# Changing an antibody against a bacterial DUF6471 protein

The starting design is an antibody Fv that sits against two helical stretches of a bacterial DUF6471 domain-containing protein and the loops that follow them. All structures and binding effects described here are predicted by computer, and none has been measured.

Target sequence: MSQDWERKVKGMLKAELKRRDVTYQQLAEKLAVIGVSETPENIANKISRGRFSAVFLVQCLEVIGVTNVRLD

Starting design: VH: EVKLVESGEGLVKPGGSLKLSCAASGFTFSTYAMSWVRQTPEKRLDWVAYILLSPSITYYADTVKGRFTISRDNARNTLYLQMSSLKSEDTAMYYCTRFDLTSTSGLLDVWGTGTTVTVSS VL: DIVMTQSQKFMSTSVGDRVSVTCKASQNVGSMLAWYQQKSGQSPKVVIYSASNRYSGVPDRFTGSGSGTDFTLTISNVQSEDLAEYFCHQYSGVPQTFGGGTKLEIK

Folding the sequences together gives this model.
């Protein structure tokens, strides 16, 4: 049940990062620029679990320039 | 041509107010974060404020917090800096800058020509 | 705040020479370091970003090196138009901070 939802959210964020060719190292650097401190390792853990906060999701989308997210 | 042009220069007394504008052209303004950087008469560069793609997300240097407000009008491709309670140490050349999060992870890659703010009795 | 230190305030060189401008960060900034050139009466212009990447239109004689806390801008085959002040800038976190500048004089 929750694993299916976790996989969906994980897939959403990973797809946006892959589409933009953004590594977890680069994502950490971008987040640091807006005052969000994350290691690449912590980013990888958060994303693999699919249980990151909505705040973390929006911060990631902001720094990679995503303005729209499709749920389907 | 990517271009940033500041306006609103002024000579004001301590405690006064001034609003700066920056007209942007040659790029998709709404997809870039933007910032203000100032250069003092001693040539020191100080980052003043930034505003993200989401206009509600702003940051201010401690020295201007509570006195300055950064804002943007994406429909008019314009960045603003509302300055209040001005002090002599706010005297500087104020630059509008493009804050590129997506391509360069936060480089201030484009700078305007600058506008002068002088605060003196 | 991360303090950026440029210990050399002035440097004098000759056309054709090689000069290096140094910058130290008080904390590790990784490669999130830029170099700006400011000619008299002009706004700063980016020369190097990400410690070693030349910005578009910058001549090959400009190179950047270093990571972490120690950074160098090297200008080989110095030209008369390189007369400027050079600033380092860290953008690894908030606030972003600048070095005090190094003024390069050409003789």
């Amino acid at each position: 049940m929750s694993q299916d939802w976790e996989r969906k959210v994980k897939g959403m964020l990973k797809a946006e990062l892959k589409r933009r060719d953004v590594t977890y190292q680069q994502l950490a650097e971008k987040l640091a620029v807006i005052g969000v401190s994350e290691t690449p390792e912590n980013i990888a853990n958060k994303i693999s679990r699919g249980r990151f906060s909505a705040v973390f999701l929006v911060q990631c989308l902001e720094v990679i320039g995503v303005t729209n997210v499709r749920l389907d | 041509e990517v271009k940033l042009v500041e306006s609103g220069e002024g000579l004001v007394k301590p405690g006064g107010s001034l609003k700066l504008s920056c007209a942007a052209s040659g790029f998709t303004f709404s997809t870039y974060a933007m910032s203000w950087v100032r250069q003092t008469p001693e040539k020191r560069l100080d980052w003043v404020a930034y505003i993200l793609l989401s206009p509600s997300i702003t940051y201010y240097a401690d020295t201007v917090k509570g006195r300055f407000t950064i804002s943007r009008d994406n429909a008019r491709n314009t960045l603003y800096l509302q300055m209040s309670s001005l002090k002599s140490e706010d005297t500087a050349m104020y630059y509008c800058t493009r804050f590129d999060l997506t391509s360069t992870s936060g480089l201030l890659d484009v700078w305007g020509t600058g506008t002068t703010v002088t605060v003196s009795s | 705040d991360i303090v950026m230190t440029q210990s050399q305030k002035f440097m004098s060189t000759s056309v054709g020479d090689r000069v290096s401008v140094t910058c130290k960060a008080s904390q590790n900034v990784g490669s999130m370091l830029a170099w700006y050139q400011q000619k008299s009466g002009q706004s700063p212009k980016v020369v190097i970003y990400s410690a070693s990447n030349r910005y578009s239109g910058v001549p090959d004689r400009f190179t950047g090196s270093g990571s972490g806390t120690d950074f160098t801008l090297t200008i080989s085959n110095v030209q008369s138009e390189d007369l400027a002040e050079y600033f380092c800038h860290q953008y690894s976190g908030v606030p972003q901070t600048f070095g005090g500048g190094t003024k390069l004089e050409i003789k």

Residues are numbered sequentially along each chain, not by an antibody scheme. Antibody residues are marked heavy or light, and all others belong to the target.

CDR-H3 reaches both stretches. Heavy L101 and heavy T102 make backbone hydrogen bonds to K30, and together with heavy F99 they cover the hydrophobic residues V33, I34, V63 and I64. Heavy S105 also bonds to K30. In CDR-H2, heavy L52 lies against I34 and E62, while heavy L53 and heavy S54 hydrogen-bond to E62. Light M32 rests on E29, and light V94 on I34.

1. What does S to T at position 105 of the heavy chain do? Result: the variant ranks about the same, so the starting design stays. Serine touches K30 and hydrogen-bonds to it. Threonine gives up that bond and leans on both E29 and K30, while light M32 loses its contact with E29. The gains and losses may simply cancel.

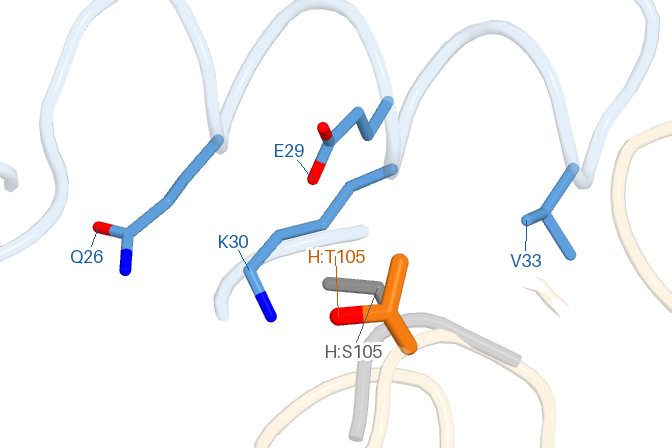
S to T at heavy position 105, with the old side chain in gray, the new one in orange, and target Q26, E29, K30 and V33 in blue. Each close-up shows one of several predicted models, with close polar atoms joined by dashes; the text goes by what most predictions agree on, which may be fewer bonds.

2. How does Y to V at position 91 of the light chain, in CDR-L3, fare? Result: it ranks better and becomes the best design so far. The large tyrosine only grazes V33, whereas valine settles against it. CDR-H3 adjusts too: heavy T104 gains a backbone hydrogen bond to K30, and heavy S105 gains a bond to E29 while ceasing to pack against K30. A smaller side chain may let both loops sit more comfortably.

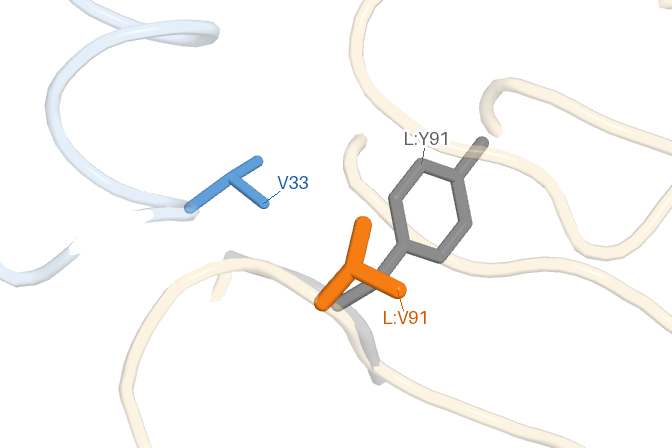
Y to V at light position 91, beside target V33.

3. What about V to T at position 91 of the light chain? Result: the ranking hardly moves, and valine is kept. Threonine has nearly the same branched shape, with a hydroxyl in place of a methyl, and it only brushes V33. Since the looser contact costs little, compact size may matter more here than packing against V33.

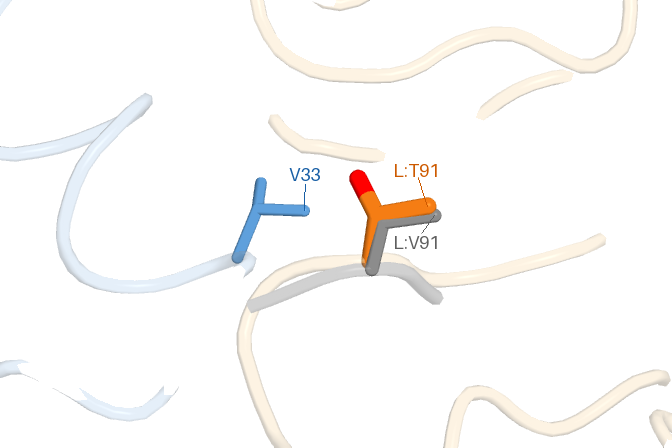
V to T at light position 91, beside target V33.

4. What happens with L to F at position 52 of the heavy chain? Result: this variant ranks worse, so leucine stays. Phenylalanine meets I34 and E62 just as leucine does, but over in CDR-H3, heavy T102 loses its contact with I64. The bulkier ring may disturb the fit elsewhere even while keeping its own partners.

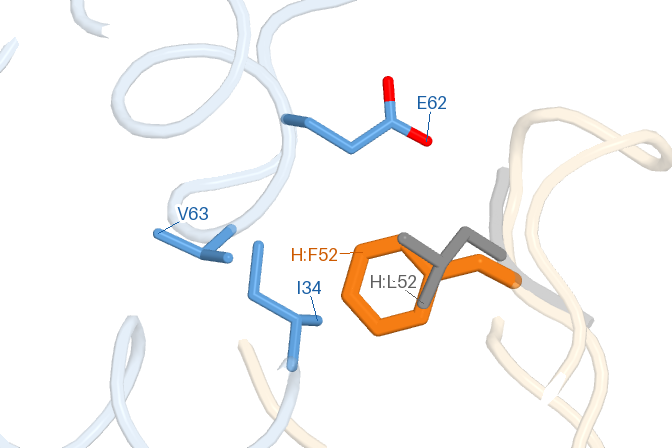
L to F at heavy position 52, with target I34, E62 and V63.

5. Does L to I at position 101 of the heavy chain make a difference? Result: isoleucine ranks better and is carried forward. Both residues make a backbone hydrogen bond to K30 and nestle against K30, V33 and V63, so the contacts do not explain the gain. Isoleucine branches closer to the backbone, which could subtly alter the fit.

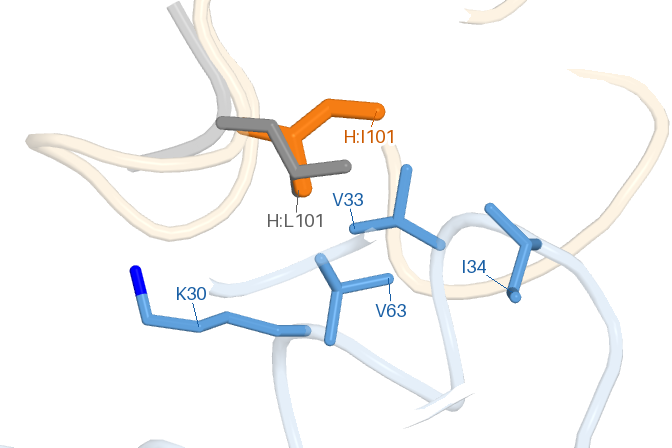
L to I at heavy position 101, among target K30, V33, I34 and V63.

6. What comes of Y to F at position 50 of the heavy chain, in CDR-H2? Result: the design ranks better, and the change is kept. Tyrosine hydrogen-bonds to the backbone of V33. Phenylalanine lacks the hydroxyl and rests against I34 instead. A hydroxyl must shed water to enter an interface, so a plain ring may suit this hydrophobic spot better despite the lost bond.

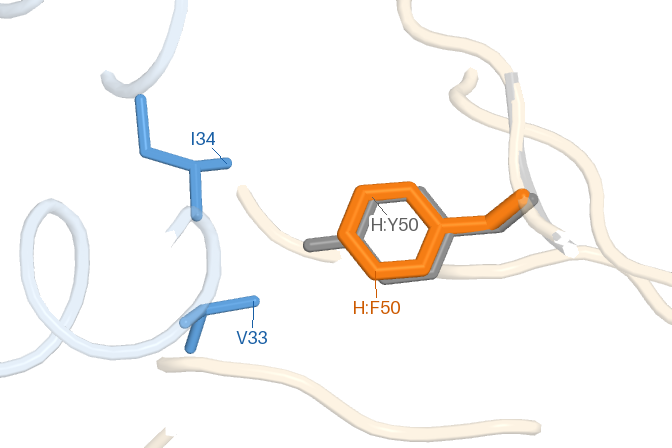
Y to F at heavy position 50, with target V33 and I34.

7. How does the design respond to V to S at position 94 of the light chain? Result: it ranks worse, and valine remains. Valine lies against I34, while the smaller, polar serine finds no lasting contact with the target. The likely cost is the loss of hydrophobic cover that CDR-L3 gives I34.

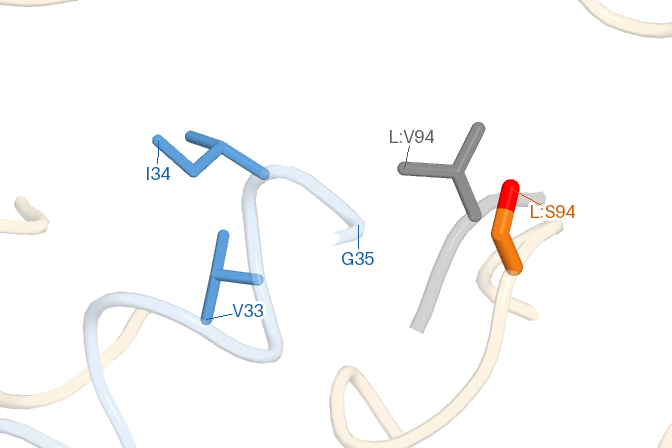
V to S at light position 94, near target V33, I34 and G35.

8. What if T to F at position 104 and S to P at position 105 of the heavy chain come together with V to Y at position 91 of the light chain? Result: the combination ranks far worse and is dropped. Heavy F104 loses the backbone bond to K30 and has no stable partner. Heavy P105 touches K30 but gives up serine's bond and packing with E29. Light Y91 only skims V33, much as valine does in the best design so far. Heavy I101 also stops packing against K30 and V33, and heavy T102 against G65. This spread of losses suggests a reshaped CDR-H3, though no single change can be blamed.

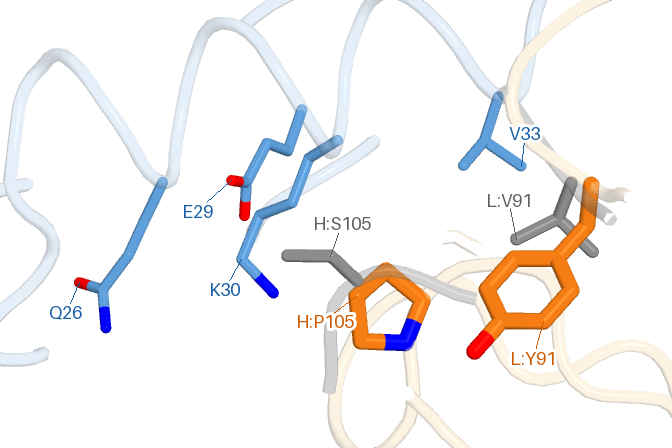
S to P at heavy position 105 and V to Y at light position 91, with target Q26, E29, K30 and V33.

9. What if L to R at position 53 and F to L at position 99 of the heavy chain come together with S to N at position 92 of the light chain? Result: this set ranks better, and all three changes are carried forward. Heavy L53 offers a backbone bond to E62 and contact with G65. Arginine, long and positively charged, forms a salt bridge with E62, lies along E62 and G65, and hydrogen-bonds to the backbone of L61, E62 and V66 around the end of the helix. Heavy L99 loosens phenylalanine's contact with V33, and light N92, like serine, only grazes A32. Light G93 gains a backbone-to-backbone bond with A32, while heavy S54 loses its backbone bond to E62 and heavy S105 its bond to E29. Arginine's network is a plausible contributor, but no variant isolates it.

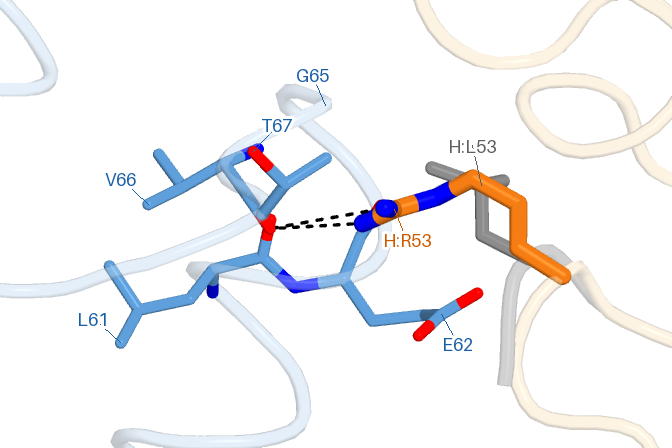
L to R at heavy position 53, with target L61, E62, G65, V66 and T67.

10. How does Y to F at position 59 of the heavy chain, in CDR-H2, compare? Result: it ranks level with the best design so far, which keeps its tyrosine. Either ring rests on I34, but only tyrosine bonds to that residue's backbone. In the variant, heavy S105 regains its bond to E29. The hydroxyl appears dispensable, or its loss is offset.

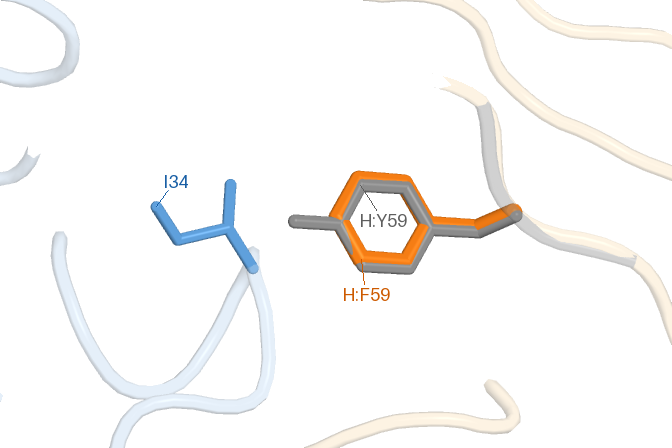
Y to F at heavy position 59, beside target I34.

11. What is the effect of S to G at position 103 of the heavy chain? Result: the ranking is essentially unchanged, and serine stays. Both residues make only glancing contact with K30, so removing this CDR-H3 side chain probably takes little from the interface.

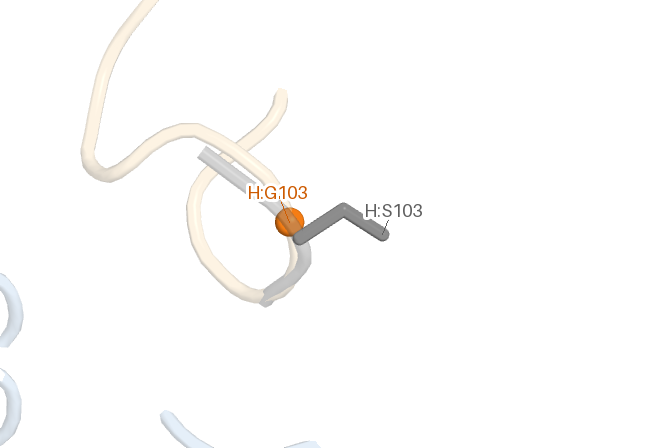
S to G at heavy position 103, with no target residue close enough to be drawn.

12. Where does L to N at position 52 of the heavy chain lead? Result: the variant ranks far worse and is set aside. Leucine fits against I34 and E62, but with asparagine the antibody cannot be placed reliably on the target, so there are no new contacts to read. The two side chains are similar in size, which points to polarity as the likely problem.

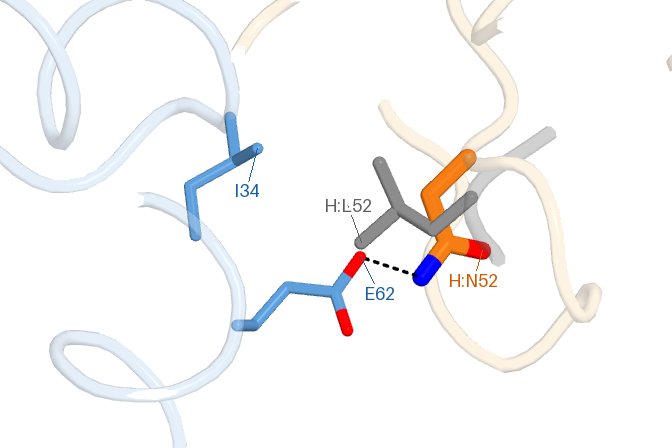
L to N at heavy position 52, with target I34 and E62.

13. And L to D at position 52 of the heavy chain? Result: aspartate also ranks far worse, leaving leucine in place. Again no trustworthy pose emerges. Aspartate would put a negative charge beside hydrophobic I34 and acidic E62. Because neutral asparagine fares badly too, losing leucine's nonpolar surface is a likelier common cause than repulsion alone.

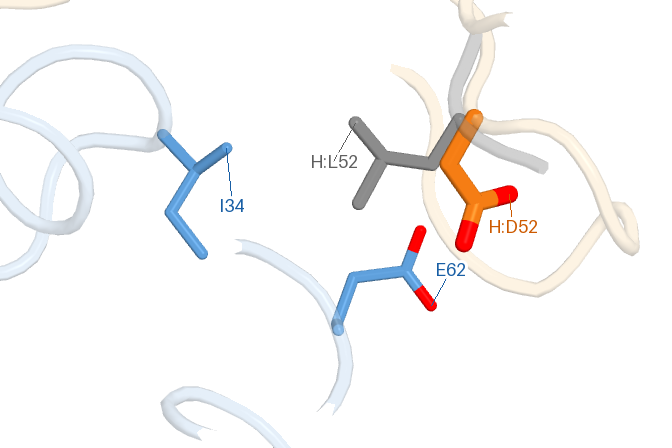
L to D at heavy position 52, laid onto the earlier design's pose, with target I34 and E62.

14. What does T to D at position 102 of the heavy chain bring? Result: it ranks worse, so threonine is retained. The backbone bond to K30 survives, but threonine's packing against I64 and G65 disappears, and heavy R53 loses its bond to the L61 backbone. A charged carboxylate seems a poor substitute for threonine's partly nonpolar side chain next to I64.

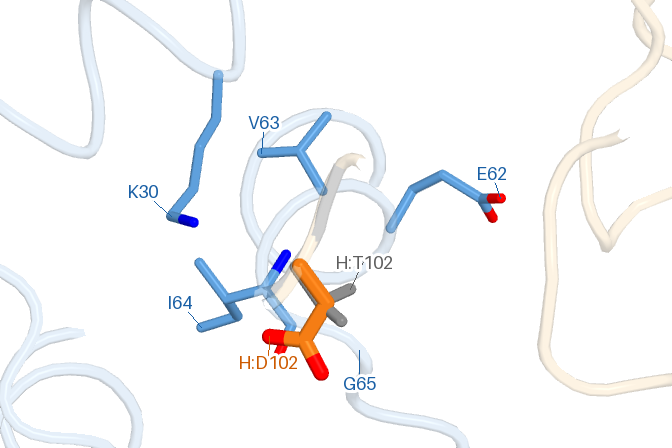
T to D at heavy position 102, with target K30, E62, V63, I64 and G65.

15. How does I to E at position 101 of the heavy chain turn out? Result: glutamate ranks far worse, and isoleucine stays. Isoleucine bonds to K30 through its backbone and fits against K30, V33 and V63. Glutamate might be expected to pair with the lysine, yet it scarcely reaches it. Heavy T102 also loses I64, and light V91 loses V33. Placing a charge in this hydrophobic patch probably unsettles its neighbors as well.

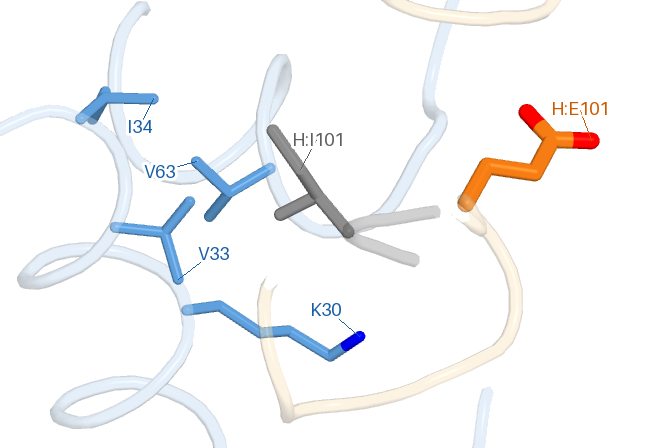
I to E at heavy position 101, among target K30, V33, I34 and V63.

16. What if S to D at position 105 and G to W at position 106 of the heavy chain come together with N to Y at position 92 of the light chain? Result: the variant ranks far worse, and none of its changes is kept. Beforehand, heavy S105 hydrogen-bonds to K30, while heavy G106 and light N92 lightly brush V33 and A32, respectively. Afterward, the antibody has no dependable placement. Large aromatic rings may crowd the loops, but the three effects cannot be separated.

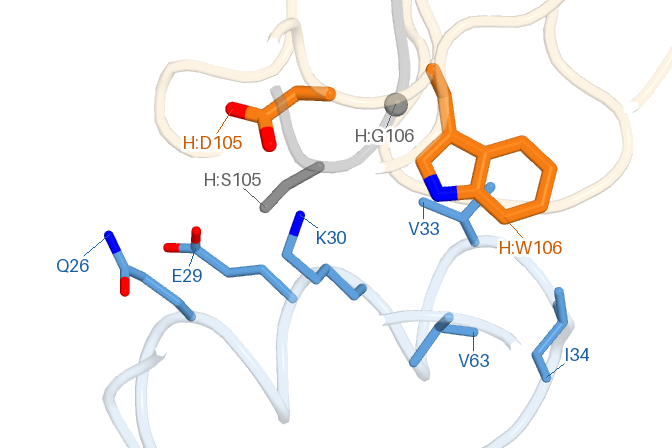
G to W at heavy position 106 and S to D at heavy position 105, with target Q26, E29, K30, V33, I34 and V63.

The best design overall is variant 9, which ranks far better than the start and has a confidently predicted interface. It differs from the start at heavy F50, heavy R53, heavy L99, heavy I101, light V91 and light N92.

Final design: VH: EVKLVESGEGLVKPGGSLKLSCAASGFTFSTYAMSWVRQTPEKRLDWVAFILRSPSITYYADTVKGRFTISRDNARNTLYLQMSSLKSEDTAMYYCTRLDITSTSGLLDVWGTGTTVTVSS VL: DIVMTQSQKFMSTSVGDRVSVTCKASQNVGSMLAWYQQKSGQSPKVVIYSASNRYSGVPDRFTGSGSGTDFTLTISNVQSEDLAEYFCHQVNGVPQTFGGGTKLEIK

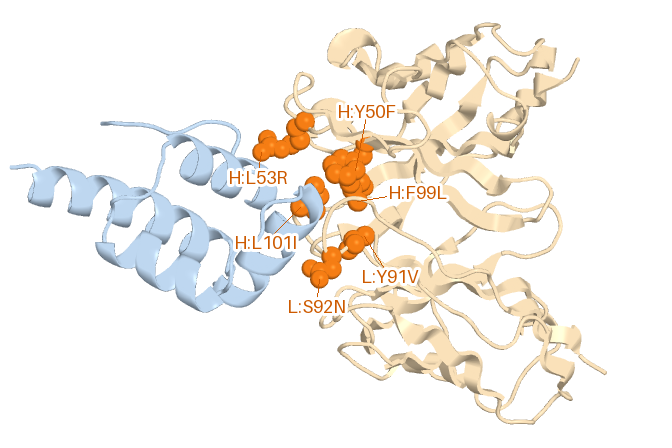
The whole final complex, with the target in pale blue, the antibody in pale orange and the side chains that differ from the start as orange spheres.

So what does this target want from a binder? The predictions favor well-fitted nonpolar side chains over V33, I34, V63 and I64. That means isoleucine at heavy 101, leucine at heavy 52, phenylalanine at heavy 50 and valine at light 94, with threonine at heavy 102. Light 91 does better with a compact valine or threonine than with tyrosine.

Around that patch, the favored design makes polar contacts: CDR-H3 backbone bonds to K30, a backbone bond from light G93 to A32, and bonds from heavy R53 and heavy S54 to E62. The arginine's own contribution remains uncertain because it arrives with other changes. Heavy positions 59, 103 and 105 each tolerate a modest change.

The predictions disfavor acidic residues at heavy 52, 101 and 102, even with K30 near the latter two. They also disfavor asparagine or a bulky ring at heavy 52, serine at light 94, and the two combinations that add large aromatic residues to both CDR-H3 and CDR-L3.